# Antibody variants against acylphosphatase

Target, acylphosphatase: MGLKQVQIFVRGRVQGVFFRASTQRESRRLGLSGWVRNRPDGGVEILAEGEEDQLKELASWAHRGPSAARVERVDVRWRSFSGDYFDFRIVE

Starting antibody Fv, with heavy (HC) and light (LC) chains each numbered sequentially: VH: QVQLQQSGPRLVRPSQTLSLTCAISGDSVSNSDYRWSWIRQSPSRGLEWLGRTLYTVFWLNEYAVSVKSRITVNPDTSRNQFTLQLNSVTPEDTALYYCARKDNKNDNYYLDYWGQGTLVTVSS VL: QSALTQPASVSGSPGQSITISCTGTSSVIKYLSILTWYQQHPDKAPKVLLYYVSKRPSGVSSRFSGSKSGNTASLTISGLQAEDQADYHCSSLASNTLVVFGGGTKLTVL

The two are predicted to dock like this:
Amino acid sequence: MGLKQVQIFVRGRVQGVFFRASTQRESRRLGLSGWVRNRPDGGVEILAEGEEDQLKELASWAHRGPSAARVERVDVRWRSFSGDYFDFRIVE
Amino acid sequence: QVQLQQSGPRLVRPSQTLSLTCAISGDSVSNSDYRWSWIRQSPSRGLEWLGRTLYTVFWLNEYAVSVKSRITVNPDTSRNQFTLQLNSVTPEDTALYYCARKDNKNDNYYLDYWGQGTLVTVSS
Amino acid sequence: QSALTQPASVSGSPGQSITISCTGTSSVIKYLSILTWYQQHPDKAPKVLLYYVSKRPSGVSSRFSGSKSGNTASLTISGLQAEDQADYHCSSLASNTLVVFGGGTKLTVL
Repeated sequence: MGLKQVQIFVRGRVQGVFFRASTQRESRRLGLSGWVRNRPDGGVEILAEGEEDQLKELASWAHRGPSAARVERVDVRWRSFSGDYFDFRIVE
Repeated sequence: QVQLQQSGPRLVRPSQTLSLTCAISGDSVSNSDYRWSWIRQSPSRGLEWLGRTLYTVFWLNEYAVSVKSRITVNPDTSRNQFTLQLNSVTPEDTALYYCARKDNKNDNYYLDYWGQGTLVTVSS
Repeated sequence: QSALTQPASVSGSPGQSITISCTGTSSVIKYLSILTWYQQHPDKAPKVLLYYVSKRPSGVSSRFSGSKSGNTASLTISGLQAEDQADYHCSSLASNTLVVFGGGTKLTVL
């Protein structure tokens, strides 16, 4: 168990459904840092870092998303901890 | 080979703005593999990280809480440099100022290249 | 004041081993696994000595080793040499900042 970074790509009907705001709230609740953005291809991209167990919880949550979302696919890439973030931001 | 060359005034009056420049050669300030920081060192407080800028899809800045209300770090891609601006200085801001790089490509958590240092005195 | 506490000074004789401690507060303890040690000679910028607690960059002597236990990281210098006389700084992340440094330790070689 240790510090990691995860990059999560979420596809489906995931924009315009409060996905970014919900991700920020969930990430902050889990004590995670990073950012979330809407992608031009219609997906949502999340970059999060912190304790591995908490990152796994975020990835699991991303498969569900907020109630208005219909998540069709989640791609998760695990990376080394960067130490670049100590808050969780919604970015454009 | 990467080099960080600092410039800026050595004497600043209280209440004025301290401005320093770090020019980069051998790398690009917009290279997403790297982070560009300002650090200062004084006898009373030792080494203090002040803030940094980085480019990913967008520019991201972070600052130390102790100076957050007074500091700005600005990248300048056209001159390949980044600047420190610290407003409303007091004699407690007297320090040796460094710019430094962090290499994120190789999972490093340390500052690998440092500028030569600029001693700034805040005095009337 | 700092989330990382170091002794102000240590000393040793050539050939001896010495250890410099770096103790983290609650704000740093979960980040001790990525702790870095810097060596700083007079009038020079700090230079990385160890990272990730115990890893040595290329060119750093195996006389420098690192470990951690609980909330304390340690730098050990074996076979002490005159050139080791310098300031040593530990550094990591904390819950409220991306970089924190310890207060520094002046090593004197007698």

Each variant's structure and change in binding are computed predictions, not measurements.

## HC threonine 56 to valine

HC Thr56, in CDR-H2, has no steady target contact. Verdict on valine here?

Result: Predicted to be beneficial, and this variant becomes the parent. Valine grazes target Tyr85, whose ring may prefer a methyl neighbour to a hydroxyl.

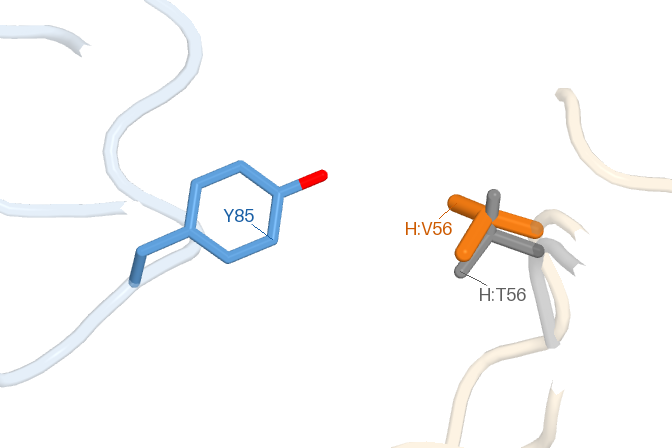
HC threonine 56 (gray) to valine (orange), with target Tyr85 (blue). The close-ups each come from a single predicted structure, whose polar contacts are dashed; some don't hold up in repeat predictions, and the text doesn't count them.

## HC phenylalanine 58 to leucine, LC asparagine 96 to isoleucine

HC Phe58 rests against target Trp35 and Val91, while LC Asn96 brushes target Phe86. Is this variant better, worse or the same as the parent?

Result: Worse, as modelled. Its placement is uncertain, so contacts cannot explain the decline.

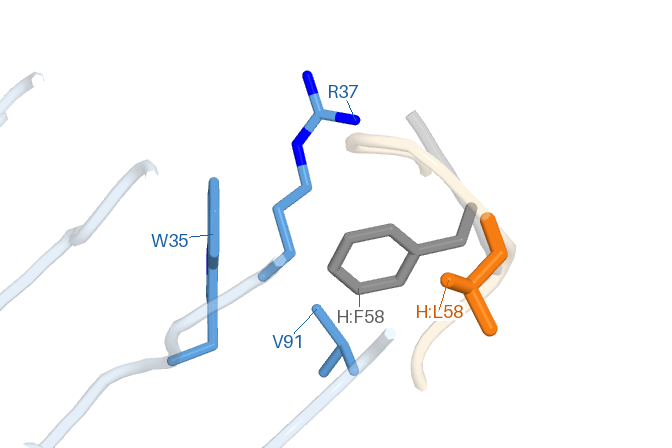
HC phenylalanine 58 to leucine, with target Trp35, Arg37 and Val91.

## LC tyrosine 31 to histidine

LC Tyr31, in CDR-L1, lies against target Leu3 and Phe81. Does histidine push affinity up or down?

Result: Down, in the prediction. Histidine only skims both, and LC Leu93 loses target Gly83. A smaller, more polar ring probably covers this hydrophobic patch poorly.

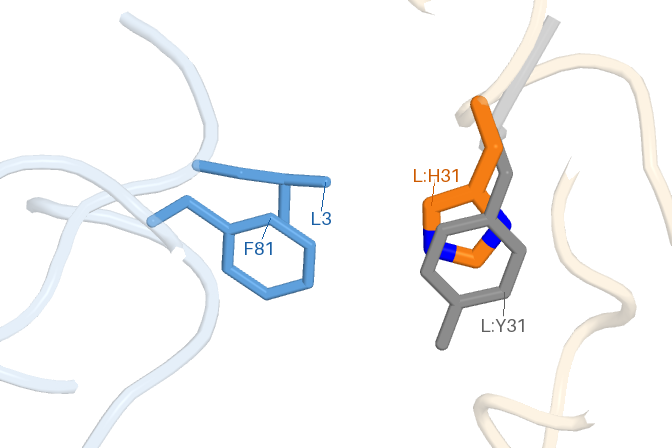
LC tyrosine 31 to histidine, with target Leu3 and Phe81.

## HC arginine 35 to histidine, HC leucine 54 to histidine

Both original residues press against target Asp84, the arginine forming a salt bridge. Verdict on two histidines?

Result: Predicted to be strongly detrimental. No reliable pose emerges, and neither replacement can be blamed alone.

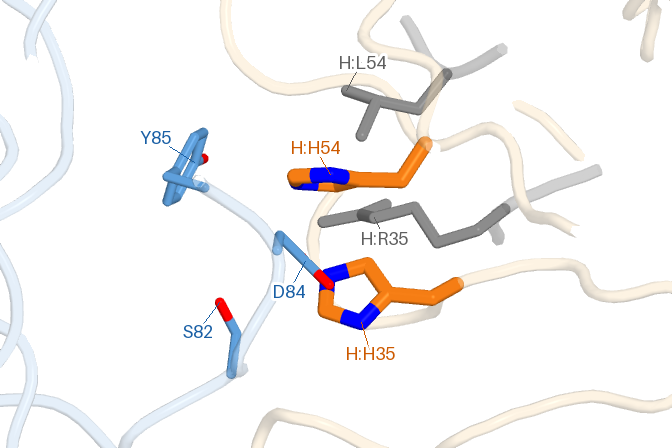
HC arginine 35 and leucine 54 to histidine, with target Ser82, Asp84 and Tyr85.

## HC arginine 35 to lysine

HC Arg35, in CDR-H1, pairs with target Asp84. Is lysine better, worse or the same for binding?

Result: Predicted to be worse. The pose is too uncertain to show why, but positive charge alone seems insufficient.

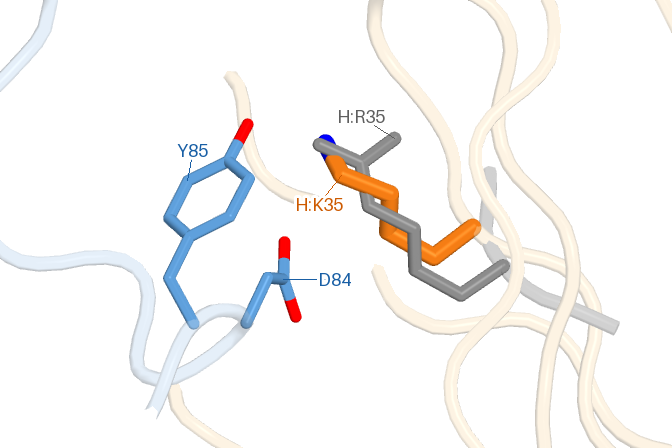
HC arginine 35 to lysine, with target Asp84 and Tyr85.

## HC arginine 35 to valine, LC isoleucine 34 to valine

HC Arg35 bridges to target Asp84, and LC Ile34 grazes target Phe81. Do two valines move affinity up or down?

Result: Neither direction, the prediction suggests, so the parent stays. Each valine only brushes the old partner. The salt bridge from HC Glu62 to target Arg89 also disappears, while LC Tyr52 gains a hydrogen bond to the target Phe81 backbone, perhaps compensating. Arginine appears dispensable in this combination.

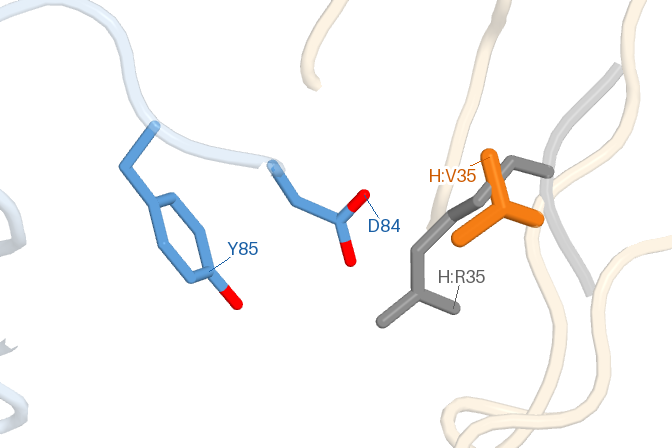
HC arginine 35 to valine, with target Asp84 and Tyr85.

## HC phenylalanine 58 to tryptophan, HC asparagine 104 to serine

HC Phe58 meets target Trp35 and Val91, and HC Asn104 hydrogen-bonds to target Asp84. Verdict on this pair?

Result: Neutral, as computed, and not carried forward. Tryptophan retains only the Val91 contact, and serine keeps the hydrogen bond. Preserving an aromatic ring and a donor may suffice.

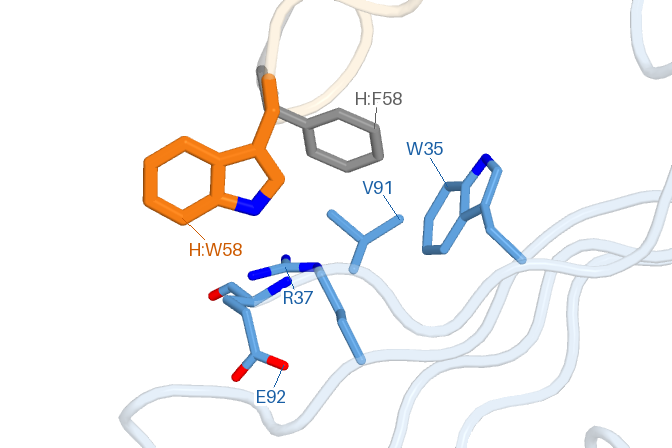
HC phenylalanine 58 to tryptophan, with target Trp35, Arg37, Val91 and Glu92.

## HC phenylalanine 58 to leucine, LC threonine 97 to valine

HC Phe58 sits against target Trp35 and Val91, while LC Thr97 skims target Phe86. Is this variant better, worse or the same?

Result: Predicted to be worse. Leucine merely grazes target Glu92, and HC Asn104 loses its bond to target Asp84. Valine behaves much like threonine, so the missing ring is the likelier cause, though not isolated here.

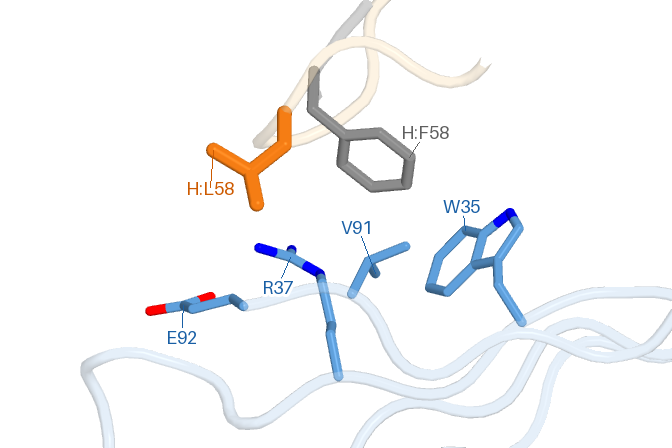
HC phenylalanine 58 to leucine, with target Trp35, Arg37, Val91 and Glu92.

## HC valine 57 to serine

HC Val57, in CDR-H2, leans on target Arg37. Does serine send affinity up or down?

Result: Sharply up, in the prediction, making this the parent. Serine makes only slight contact with Arg37, so added packing here cannot explain the gain. A small polar group may sit more comfortably beside that charge.

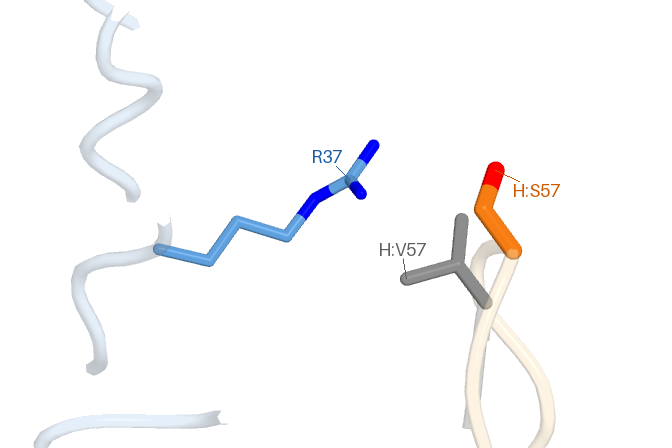
HC valine 57 to serine, with target Arg37.

## HC leucine 60 to aspartate, HC asparagine 104 to histidine

In this parent, HC Leu60 nestles against target Tyr85 and Arg89, and HC Asn104 brushes target Ser82 and Asp84. Verdict on these replacements?

Result: Highly detrimental, as modelled. Histidine settles against Ser82, but aspartate finds no lasting partner. Losing leucine's nonpolar contacts plausibly hurts, although either replacement could contribute.

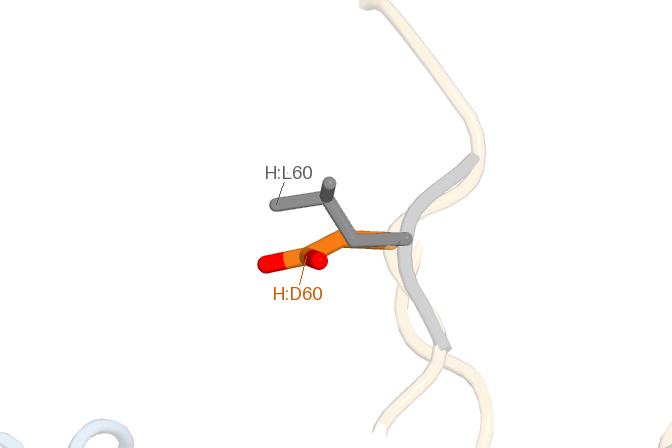
HC leucine 60 to aspartate, with the parent overlaid on the variant's pose.

## HC leucine 54 to methionine, HC tyrosine 109 to phenylalanine

HC Leu54 contacts target Asp84. HC Tyr109, in CDR-H3, covers target Phe81 and Ser82 and hydrogen-bonds to the Phe81 backbone. Is this variant better, worse or the same?

Result: Predicted to be better, and both replacements join the parent. Methionine reaches target Tyr85 as well as Asp84, and phenylalanine keeps its packing without the hydrogen bond. HC Glu62 also gains Tyr85, while LC Leu98 releases Asp84 and Tyr85. This repacking may help, but neither replacement earns sole credit.

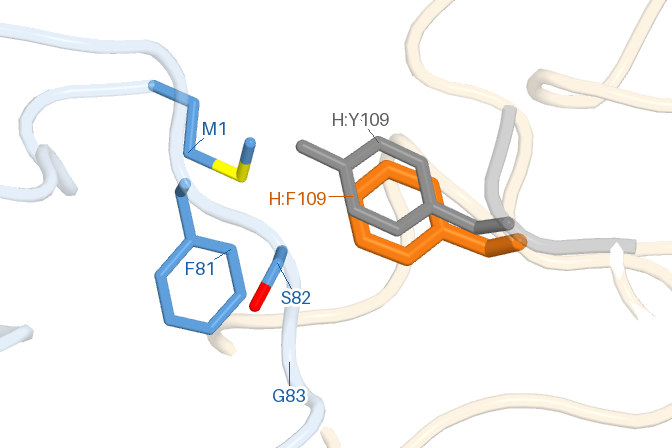
HC tyrosine 109 to phenylalanine, with target Met1, Phe81, Ser82 and Gly83.

## HC phenylalanine 58 to leucine

HC Phe58, in CDR-H2, now spans target Trp35, Arg37 and Val91. Does leucine alone push affinity up or down?

Result: Far down, as computed. Leucine holds only Val91, and HC Leu60 trades target Arg89 for Trp35. This broad surface seems to need an aromatic ring, consistent with the tolerated tryptophan.

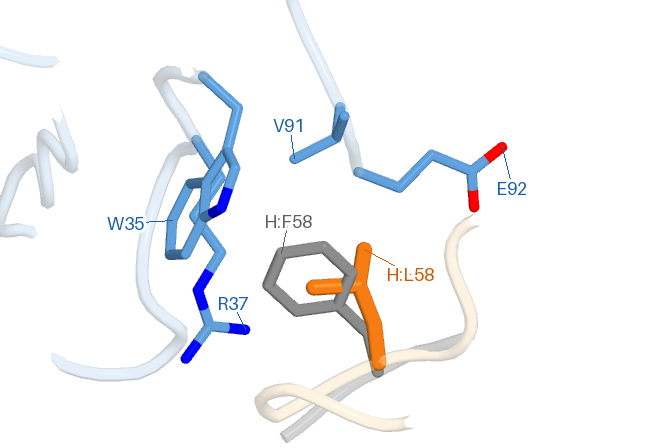
HC phenylalanine 58 to leucine, with target Trp35, Arg37, Val91 and Glu92.

## HC serine 57 to isoleucine, HC phenylalanine 109 to serine

HC Ser57 grazes target Arg37, and HC Phe109 covers target Phe81 and Ser82. Verdict on this combination?

Result: Predicted to be severely detrimental. Isoleucine presses against target Trp35 and Arg37, HC Ser109 has no stable contact, and HC Asn104 loses its bond to target Asp84. Both renewed bulk and the lost ring may matter.

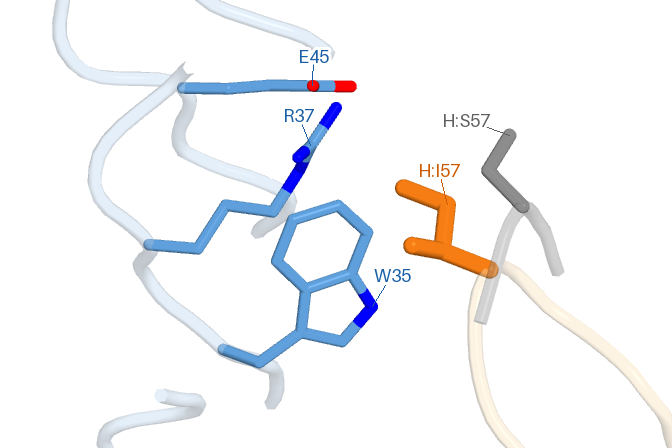
HC serine 57 to isoleucine, with target Trp35, Arg37 and Glu45.

## HC valine 56 to leucine

HC Val56 lightly contacts target Trp35 and Tyr85. Is leucine better, worse or the same?

Result: About the same in predicted binding, so valine stays. Leucine fits more closely against Tyr85, but extra nonpolar bulk apparently adds little.

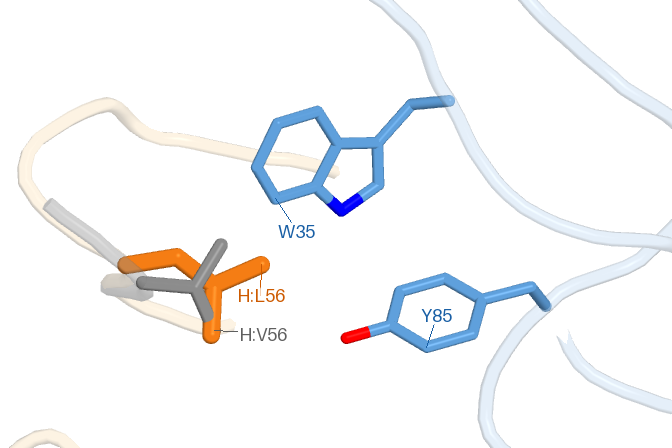
HC valine 56 to leucine, with target Trp35 and Tyr85.

## LC leucine 98 to threonine

LC Leu98, in CDR-L3, rests on target Phe86. Does threonine move affinity up or down?

Result: Down, as modelled. The shorter, polar side chain only skims Phe86. New hydrogen bonds from HC Arg52 and LC Thr97 to the target backbone seemingly fail to repay the lost packing.

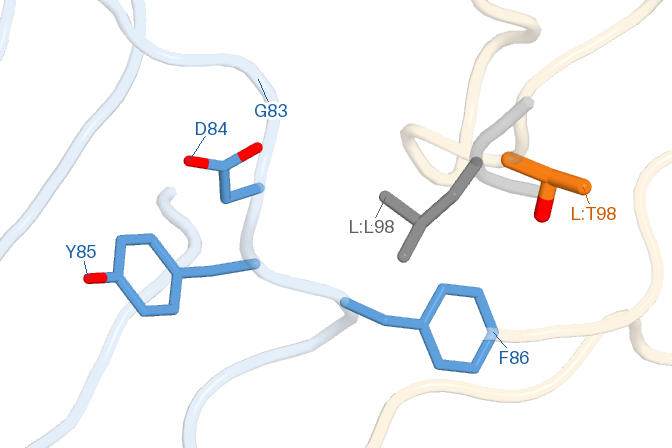
LC leucine 98 to threonine, with target Gly83, Asp84, Tyr85 and Phe86.

## HC arginine 52 to asparagine

HC Arg52, in CDR-H2, lies along target Asp84 and hydrogen-bonds to its backbone. Verdict on asparagine?

Result: Predicted to be very detrimental. Asparagine makes no steady contact, probably for lack of reach. HC Glu62 also loses target Tyr85 and its bond to the target Phe86 backbone, and contacts gained elsewhere apparently cannot compensate.

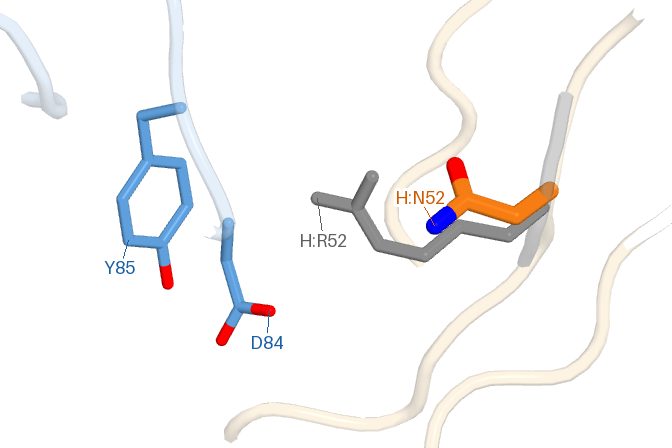
HC arginine 52 to asparagine, with target Asp84 and Tyr85.

## What does this target want from a binder?

The best design, predicted to bind far better than the start, carries four HC replacements: leucine 54 to methionine, threonine 56 to valine, valine 57 to serine and tyrosine 109 to phenylalanine.

Its sequence: VH: QVQLQQSGPRLVRPSQTLSLTCAISGDSVSNSDYRWSWIRQSPSRGLEWLGRTMYVSFWLNEYAVSVKSRITVNPDTSRNQFTLQLNSVTPEDTALYYCARKDNKNDNFYLDYWGQGTLVTVSS VL: QSALTQPASVSGSPGQSITISCTGTSSVIKYLSILTWYQQHPDKAPKVLLYYVSKRPSGVSSRFSGSKSGNTASLTISGLQAEDQADYHCSSLASNTLVVFGGGTKLTVL

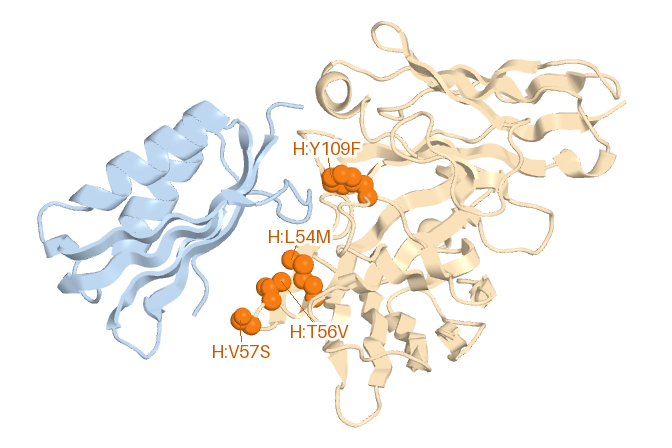
The final complex, with the target pale blue, the binder pale orange and replaced side chains as orange spheres.

The interface centres on the target loop from Ser80 to Phe86. The predictions favor surrounding its Asp84 with long basic side chains and hydrogen-bond donors: HC Arg52, alongside HC Arg35, Lys102 and Asn104. For the loop's aromatic residues they favor hydrophobic cover, with HC Phe109 and LC Tyr31 at target Phe81, HC Met54, Val56 and Leu60 near target Tyr85, and LC Leu98 at target Phe86.

Beyond that loop, they favor an aromatic ring at HC 58 across target Trp35, Arg37 and Val91, with small, polar HC Ser57 beside it. Framework HC Glu62 supplies a salt bridge to target Arg89.

The predictions argue against leucine at HC 58, asparagine at HC 52, lysine at HC 35, and smaller polar residues at LC 31 and 98. Paired replacements also cast doubt on aspartate at HC 60, serine at HC 109, isoleucine at HC 57, and histidines at HC 35 and 54.